# Mutating a minibinder against a thermonuclease family protein

The binder covered a largely helical surface of its target, a thermonuclease family protein. Aromatic and aliphatic side chains from helices, loops and a strand formed a patch there, bordered by polar residues and exposed backbone.

Target sequence: MKIFSFSTLVVCLLTTNTYADFSGKVYSVTDGDTITVISNNQKQIVRLENIDAPETSHPNSSVPTQPYGQASRQFLNSLVYGKVVYVKSNKMDLYKRNIGTVYIGNLNVNLNLVENGFAWYSREYGNDQSYVDAENRAKYRKLGLWNDKNPIYPATWRKYYR

Starting minibinder, 84 residues: MREPLRELREAAREYGIEADAESLKRDVREAYERGNPEQAVVYSNIRSALSLVENPSSEEEAQSAVRSFKEFARYNDFERVLRQ

Backbone model:
């Protein structure tokens, strides 16, 4: 009598959760709000939820690097590159990016970028008072990009040079 | 163009920090090894400021980076964070 093939059926019927949280090692940092994480031997592109970092130039784009764009990328790279992070995934976008919040232990990386003036709070993904307050503190204290005389929102920057 | 780099180094030295790319990379690594991500944030902020000062898009951007570091250090009590 053969044993139950239940375990084989379970393997064949495995489903993936679109919003499943995951952990993995940061493989690369593309810019101040986008990273690639290796999880289960697969690259997962993570877009940092609730923030919009200053633009960096990309091939085939007419949008130039924005003030603090390289600084924002470098800060994020220094903080997370090669580390195991926890990604609290909220959703997938149309480009197959995980929209989520990145943690190292209890450190909220997304919020830390806003708190330190390396990114704007972006309400596109929701309404979160902790990000409002973090952005207001960074502005008041003139941290990072807020030390610029005339900071320009990334969405406005992209529109101006499109 | 050398003035913002000198100013950044002097400001970092007030906290016992050498604003040098290889030194700061090691400092971030060691902060994590000590279980102190708050210190890793401090060193990562200085690495970002150093990057701006060494390769700015304008002289104003380099000067802004130095001012931003000084504001960051004062309001976030770098002395306390670095002694933990």
């Amino acid at each position: 009598m053969k044993i139950f093939s239940f375990s084989t059926l379970v393997v064949c019927l495995l489903t993936t959760n679109t919003y499943a949280d995951f952990s993995g090692k940061v493989y690369s940092v593309t810019d101040g709000d986008t990273i690639t994480v290796i999880s289960n031997n697969q690259k997962q592109i993570v877009r940092l939820e609730n923030i919009d970092a200053p633009e960096t130039s990309h091939p085939n784009s007419s949008v130039p690097t924005q003030p603090y764009g390289q600084a924002s990328r470098q800060f994020l790279n220094s903080l997370v590159y090669g580390k195991v992070v926890y990604v609290k995934s909220n959703k997938m976008d149309l480009y197959k990016r995980n929209i989520g919040t990145v943690y190292i232990g209890n450190l909220n990386v997304n919020l830390n970028l806003v708190e330190n003036g390396f990114a704007w709070y972006s309400r596109e993904y929701g309404n979160d008072q902790s990000y409002v307050d973090a952005e207001n503190r960074a502005k008041y204290r003139k941290l990072g990009l807020w030390n610029d005389k005339n900071p320009i929102y990334p969405a406005t920057w992209r529109k101006y040079y499109r | 163009m050398r003035e913002p780099l000198r100013e950044l180094r002097e400001a970092a030295r007030e906290y016992g920090i050498e604003a040098d790319a290889e030194s700061l990379k090691r400092d971030v690594r060691e902060a994590y090894e000590r279980g102190n991500p708050e210190q890793a944030v401090v060193y990562s902020n200085i690495r970002s400021a150093l990057s701006l000062v060494e390769n700015p898009s304008s002289e104003e951007e380099a000067q802004s980076a130095v001012r931003s570091f000084k504001e960051f250090a004062r309001y976030n009590d770098f002395e306390r964070v670095l002694r933990q």

Nothing was measured at the bench: all structures and outcomes here were computed. In the starting model, binder helix 3 lay across target F75, L79, L107 and F118. Helix 2 reached target K83 and I104, while helix 4 ran past target Y68, R141 and N147. Each candidate was made from the running best and compared with it. All mutations were in the binder.

## Candidate 1: N45→F

N45→F, in helix 3, ranked far lower than the starting design. The asparagine had rested against target F118, and the mutant could not be placed with confidence. Pairing two aromatic rings looked chemically reasonable, so the contacts did not explain the drop.

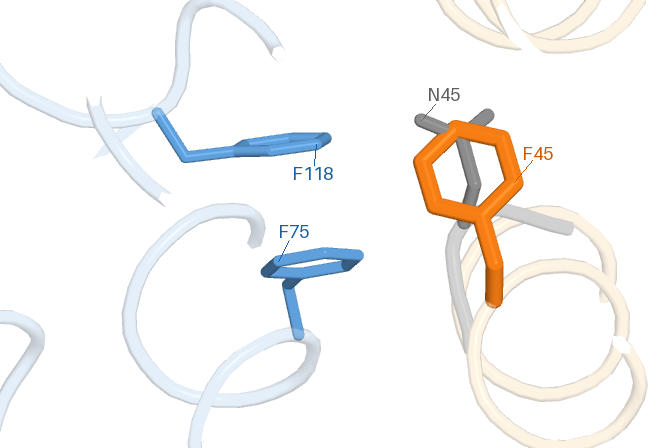
Binder N45→F beside target F75 and F118, with the old side chain in gray, the new one in orange and target residues in blue. Each close-up shows one of several predicted models, with close polar atoms joined by dashes; the description keeps to bonds found in a majority of the models.

## Candidate 2: V41→Q

V41→Q was predicted to destabilize the complex severely. This helix 3 valine had nestled among target F75, L79, L107 and N112. No reliable pose emerged with glutamine, probably because a longer, polar side chain suited that mostly greasy pocket poorly.

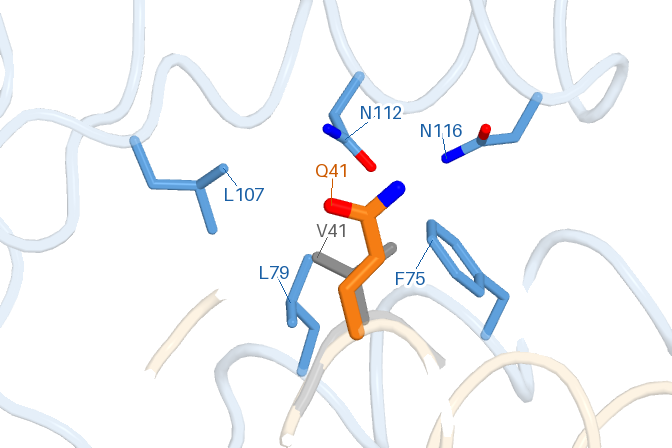
V41→Q laid onto the earlier pose, among target F75, L79, L107 and N112.

## Candidate 3: E61→D

With E61→D, the design was much less likely to bind, by the model. The helix 4 glutamate had hydrogen-bonded to the backbone of target Y68. Aspartate kept the charge but was one methylene shorter, and the lost reach may explain why the binder's placement became uncertain.

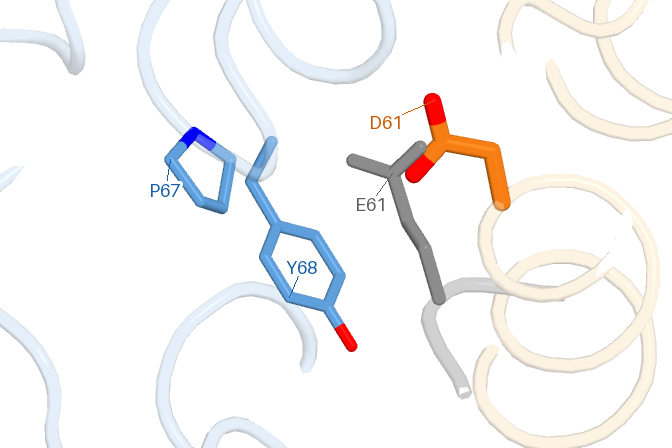
E61→D near target P67 and Y68.

## Candidate 4: S68→W

S68→W underperformed badly in silico. From helix 4, the serine had hydrogen-bonded to the backbone of target G144 and touched target N147. Tryptophan gave no convincing complex, plausibly because its ring had no room so close to the target's backbone.

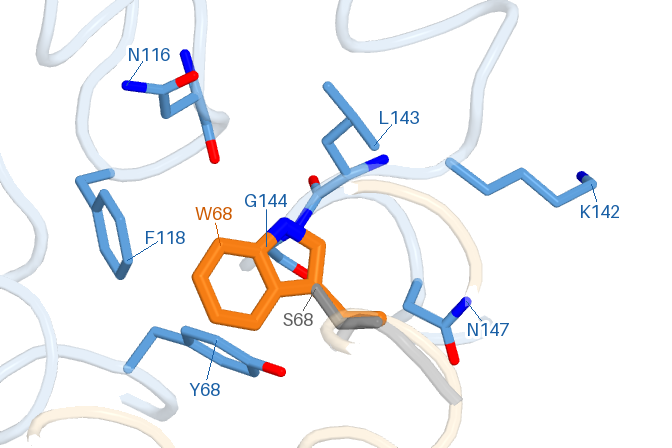
S68→W overlaid on the earlier pose, with target F118, L143, G144 and N147.

## Candidate 5: Y32→E

Y32→E, in helix 2, ranked far below the running best. The tyrosine had lain against target K83 and I104 and hydrogen-bonded to the backbone of target L79. Glutamate might have paired with the lysine, but the model settled on no pose, suggesting that charge could not replace the ring and its hydroxyl.

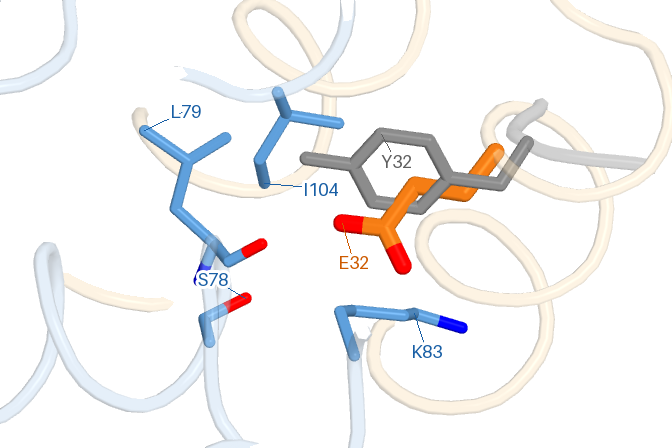
Y32→E on the earlier pose, beside target L79, K83 and I104.

## Candidate 6: Y32→E/S68→G/N76→L

Together, Y32→E/S68→G/N76→L were predicted to destabilize the complex greatly. Besides losing the tyrosine again, the binder lost the serine side chain facing target G144 and N147. Binder N76, in helix 4, had made no lasting contact. The pose was unreliable, but Y32→E alone had already done that, so little could be learned about the other mutations.

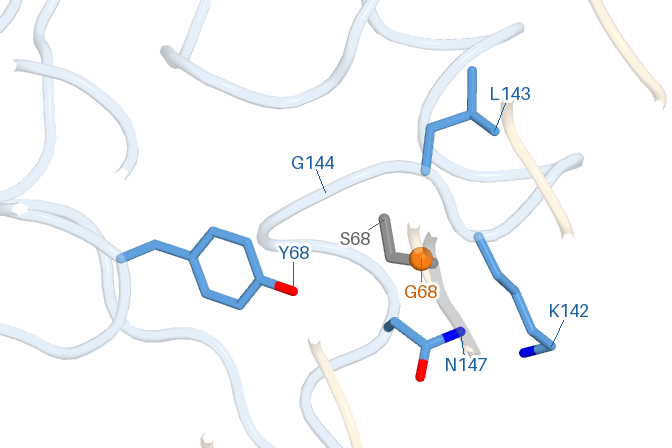
S68→G placed on the earlier pose, near target L143, G144 and N147.

## Candidate 7: N45→V/S68→G/Y75→V

N45→V/S68→G/Y75→V ranked much lower. The original residues had met target F118, the G144 and N147 pair, and R141, respectively, and no trustworthy arrangement survived their replacement. Valine and glycine both favor helices poorly, so a weaker fold may have compounded the lost contacts, though no single mutation could be blamed.

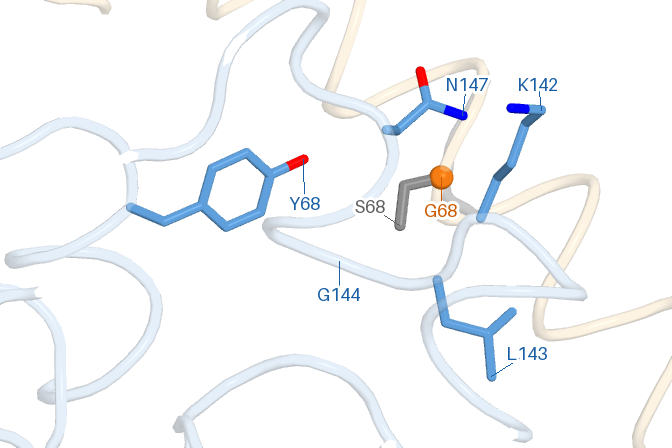
S68→G superimposed on the earlier pose, with target Y68, G144 and N147.

## Candidate 8: A65→G

A65→G left the design far less likely to bind, by the model. The alanine had only grazed target Y68, so contacts hardly accounted for the loss of a defined pose. Glycine's flexibility may have loosened helix 4.

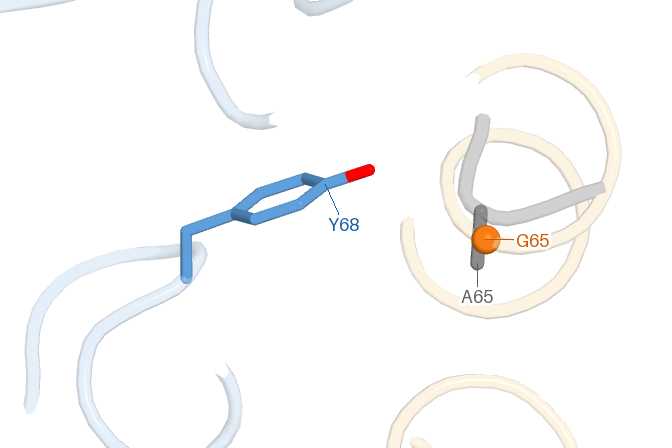
A65→G on the earlier pose, next to target Y68.

## Candidate 9: V41→Y

V41→Y underperformed by a wide margin in silico, and the starting design remained the running best. Valine had fitted between target F75, L79, L107 and N112, whereas tyrosine yielded no dependable pose. Together with the glutamine result, this suggested a pocket intolerant of longer side chains with polar ends.

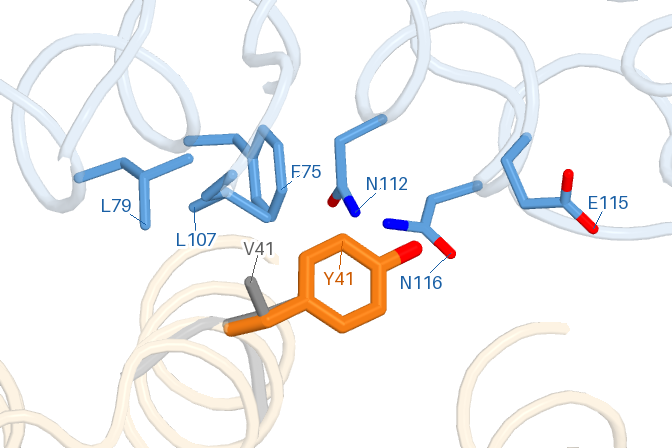
V41→Y laid onto the earlier pose, among target F75, L79, L107, N112 and E115.

## Candidate 10: L52→I

L52→I ranked higher and became the running best. In helix 3, leucine had contacted target Y68 and A71, while isoleucine met target Q70 and A71. Elsewhere, binder Y32 gained packing against target L79, and the backbone of binder S64 gained a hydrogen bond to target Y68, as binder E61 lost its own. The benefit may have come from this rearrangement as much as from the isoleucine's branching.

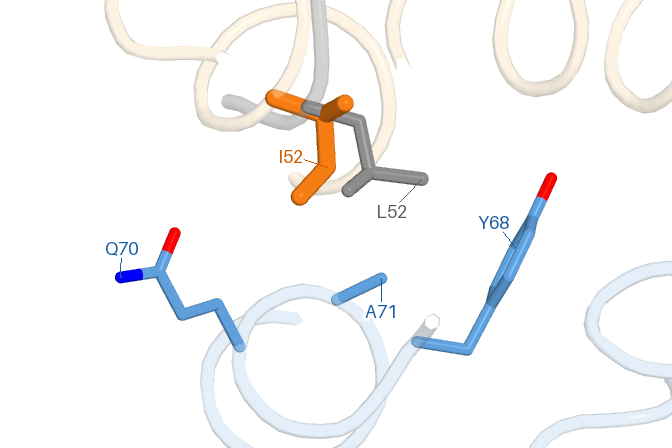
L52→I beside target Y68, Q70 and A71.

## Candidate 11: R47→L/E71→S/Y75→R

R47→L/E71→S/Y75→R was predicted to destabilize the complex sharply. Binder R47, in helix 3, had hydrogen-bonded to target S78, which a leucine side chain cannot do. In helix 4, E71 had skimmed target R141 and L143, and Y75 had leaned on target R141. The mutant had no credible pose. The lost hydrogen bond and repulsion between arginines were possible causes that could not be separated.

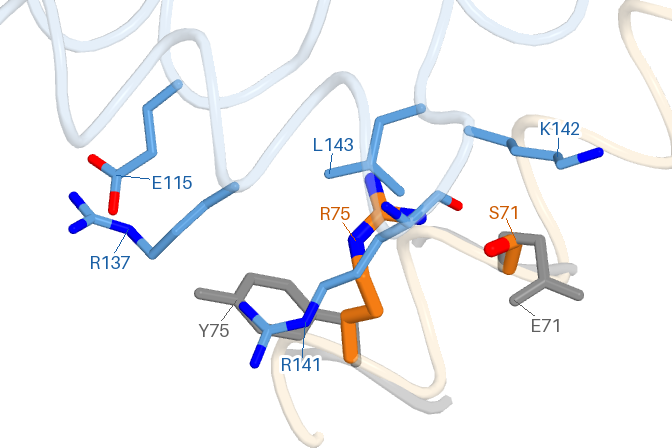
Y75→R and E71→S overlaid on the earlier pose, near target R141, K142 and L143.

## Candidate 12: Q39→K/I52→L/E71→A

Q39→K/I52→L/E71→A outperformed the running best in silico, and all three mutations were carried forward. Binder position 39, in helix 3, made no persistent contact before or after. The restored leucine traded target Q70 for Y68 and stayed against target A71. Binder A71 brushed target R141 and L143, as the glutamate had, and now target K142 too.

Since leucine alone had ranked below isoleucine, the gain presumably involved Q39→K, E71→A or both, but their faint or absent contacts did not show how.

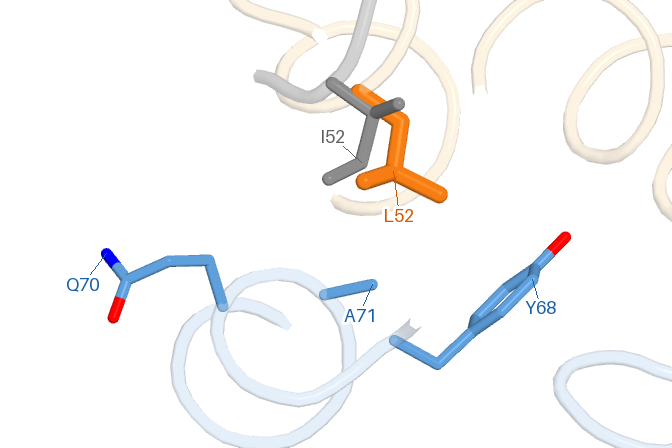
I52→L with target Y68, Q70 and A71.

## Candidate 13: N45→F

On this background, N45→F was predicted to stabilize the complex, and it was kept. Asparagine had touched target F118, and phenylalanine covered both F118 and target N116, plausibly adding aromatic packing. Binder F72 lost its contact with target N116, while binder Y75 gained one with target Y140.

The same mutation had ranked far lower in candidate 1, and the backgrounds differed only by Q39→K/E71→A. The ring's value therefore seemed to depend on one or both, for reasons the contacts left open.

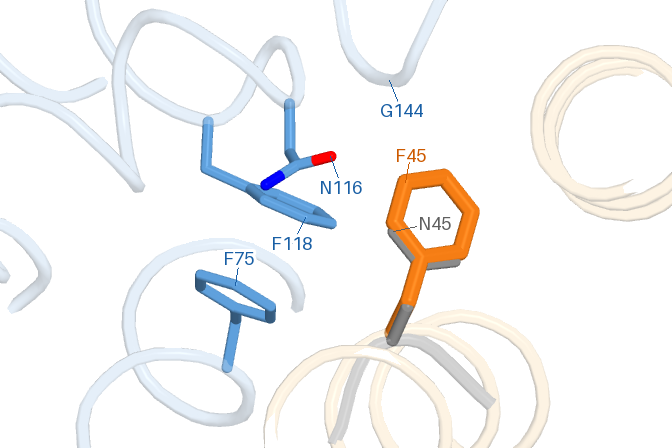
N45→F among target F75, N116, F118 and G144.

## Candidate 14: S44→F

By the model, S44→F made binding much less likely. The helix 3 serine had sat against target F75 and L79 and hydrogen-bonded to target S78. Despite those hydrophobic neighbors, phenylalanine left the pose unresolved, probably by crowding the site and removing the hydroxyl.

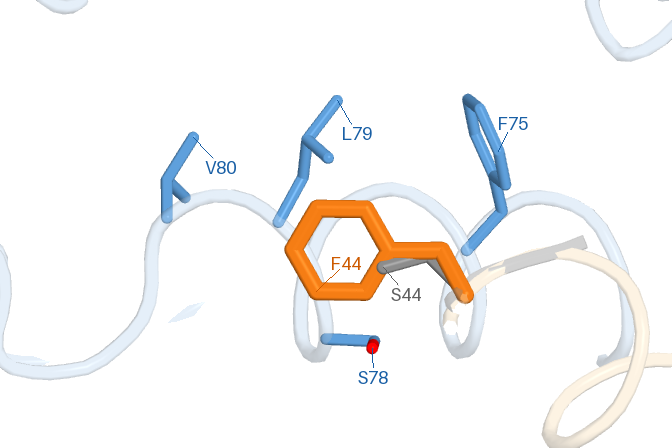
S44→F placed on the earlier pose, beside target F75, S78 and L79.

## Candidate 15: Y75→E

Y75→E ranked far lower than the running best. The tyrosine had rested on target Y140 and R141. Glutamate could in principle have formed a salt bridge with the arginine, yet no well-defined complex resulted. The ring's broad surface likely mattered more, consistent with the combinations that put valine or arginine here.

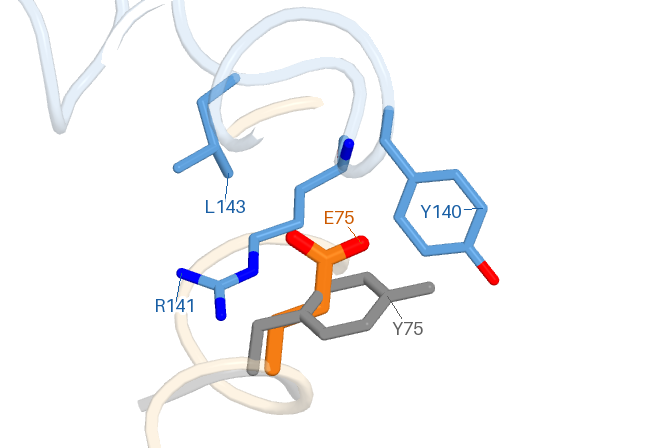
Y75→E on the earlier pose, near target Y140, R141 and L143.

## Candidate 16: A71→T

A71→T underperformed in silico and was not kept. Where alanine had lightly touched target R141, K142 and L143, threonine pressed against R141 and L143. Binder S64 and R67 also gained packing against target N147. These added contacts did not explain the decline, which may have reflected threonine's weaker preference for a helix.

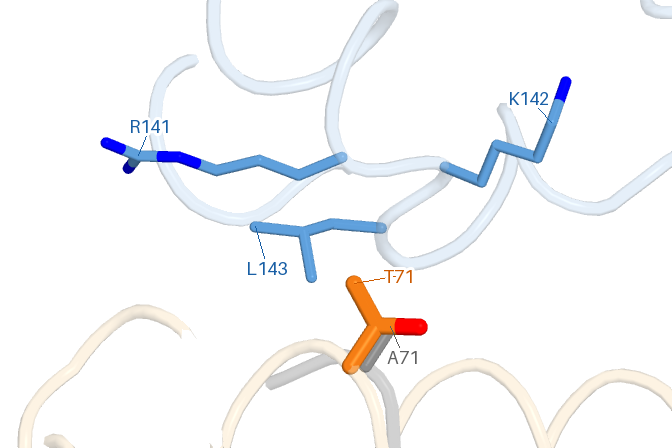
A71→T beside target R141, K142 and L143.

## The overall best design

Candidate 13 was the overall best. It ranked far higher than the starting design and differed from it by Q39→K/N45→F/E71→A, and its interface was predicted with confidence.

Final sequence: MREPLRELREAAREYGIEADAESLKRDVREAYERGNPEKAVVYSFIRSALSLVENPSSEEEAQSAVRSFKAFARYNDFERVLRQ

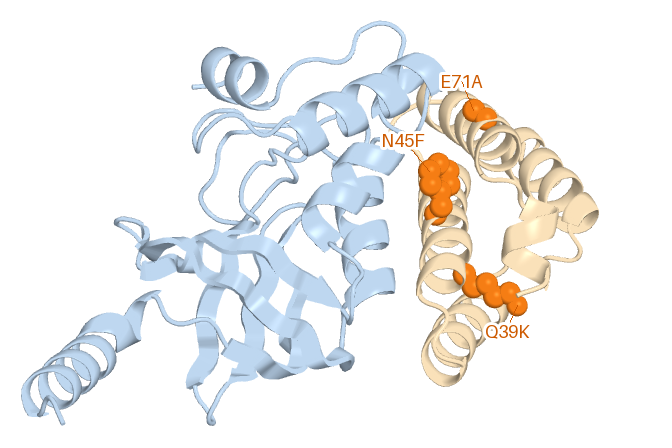
The final complex, with the target in pale blue, the binder in pale orange and the side chains that differ from the start as orange spheres.

## What this target wants from a binder

On binder helix 3, the predictions favored a compact hydrophobic V41 against target F75 and L107, and a small, hydrogen-bonding S44 beside target S78. An aromatic residue at binder position 45 suited target N116 and F118, but only in the design carrying K39 and A71. Position 52 accepted leucine or isoleucine. Binder R47 and S48 supplied further hydrogen bonds, though neither was tested alone.

On the flanking helices, the model preferred tyrosines at binder positions 32 and 75, lying against target K83 and R141, respectively. It also favored glutamate over aspartate at binder position 61, serine at 68 near the target's backbone, and helix-friendly alanines at 65 and 71.

The predictions argued against bulky side chains at binder positions 41, 44 and 68, glycine within helix 4, and exchanging either tyrosine for a charged residue, even with an opposite charge nearby on the target.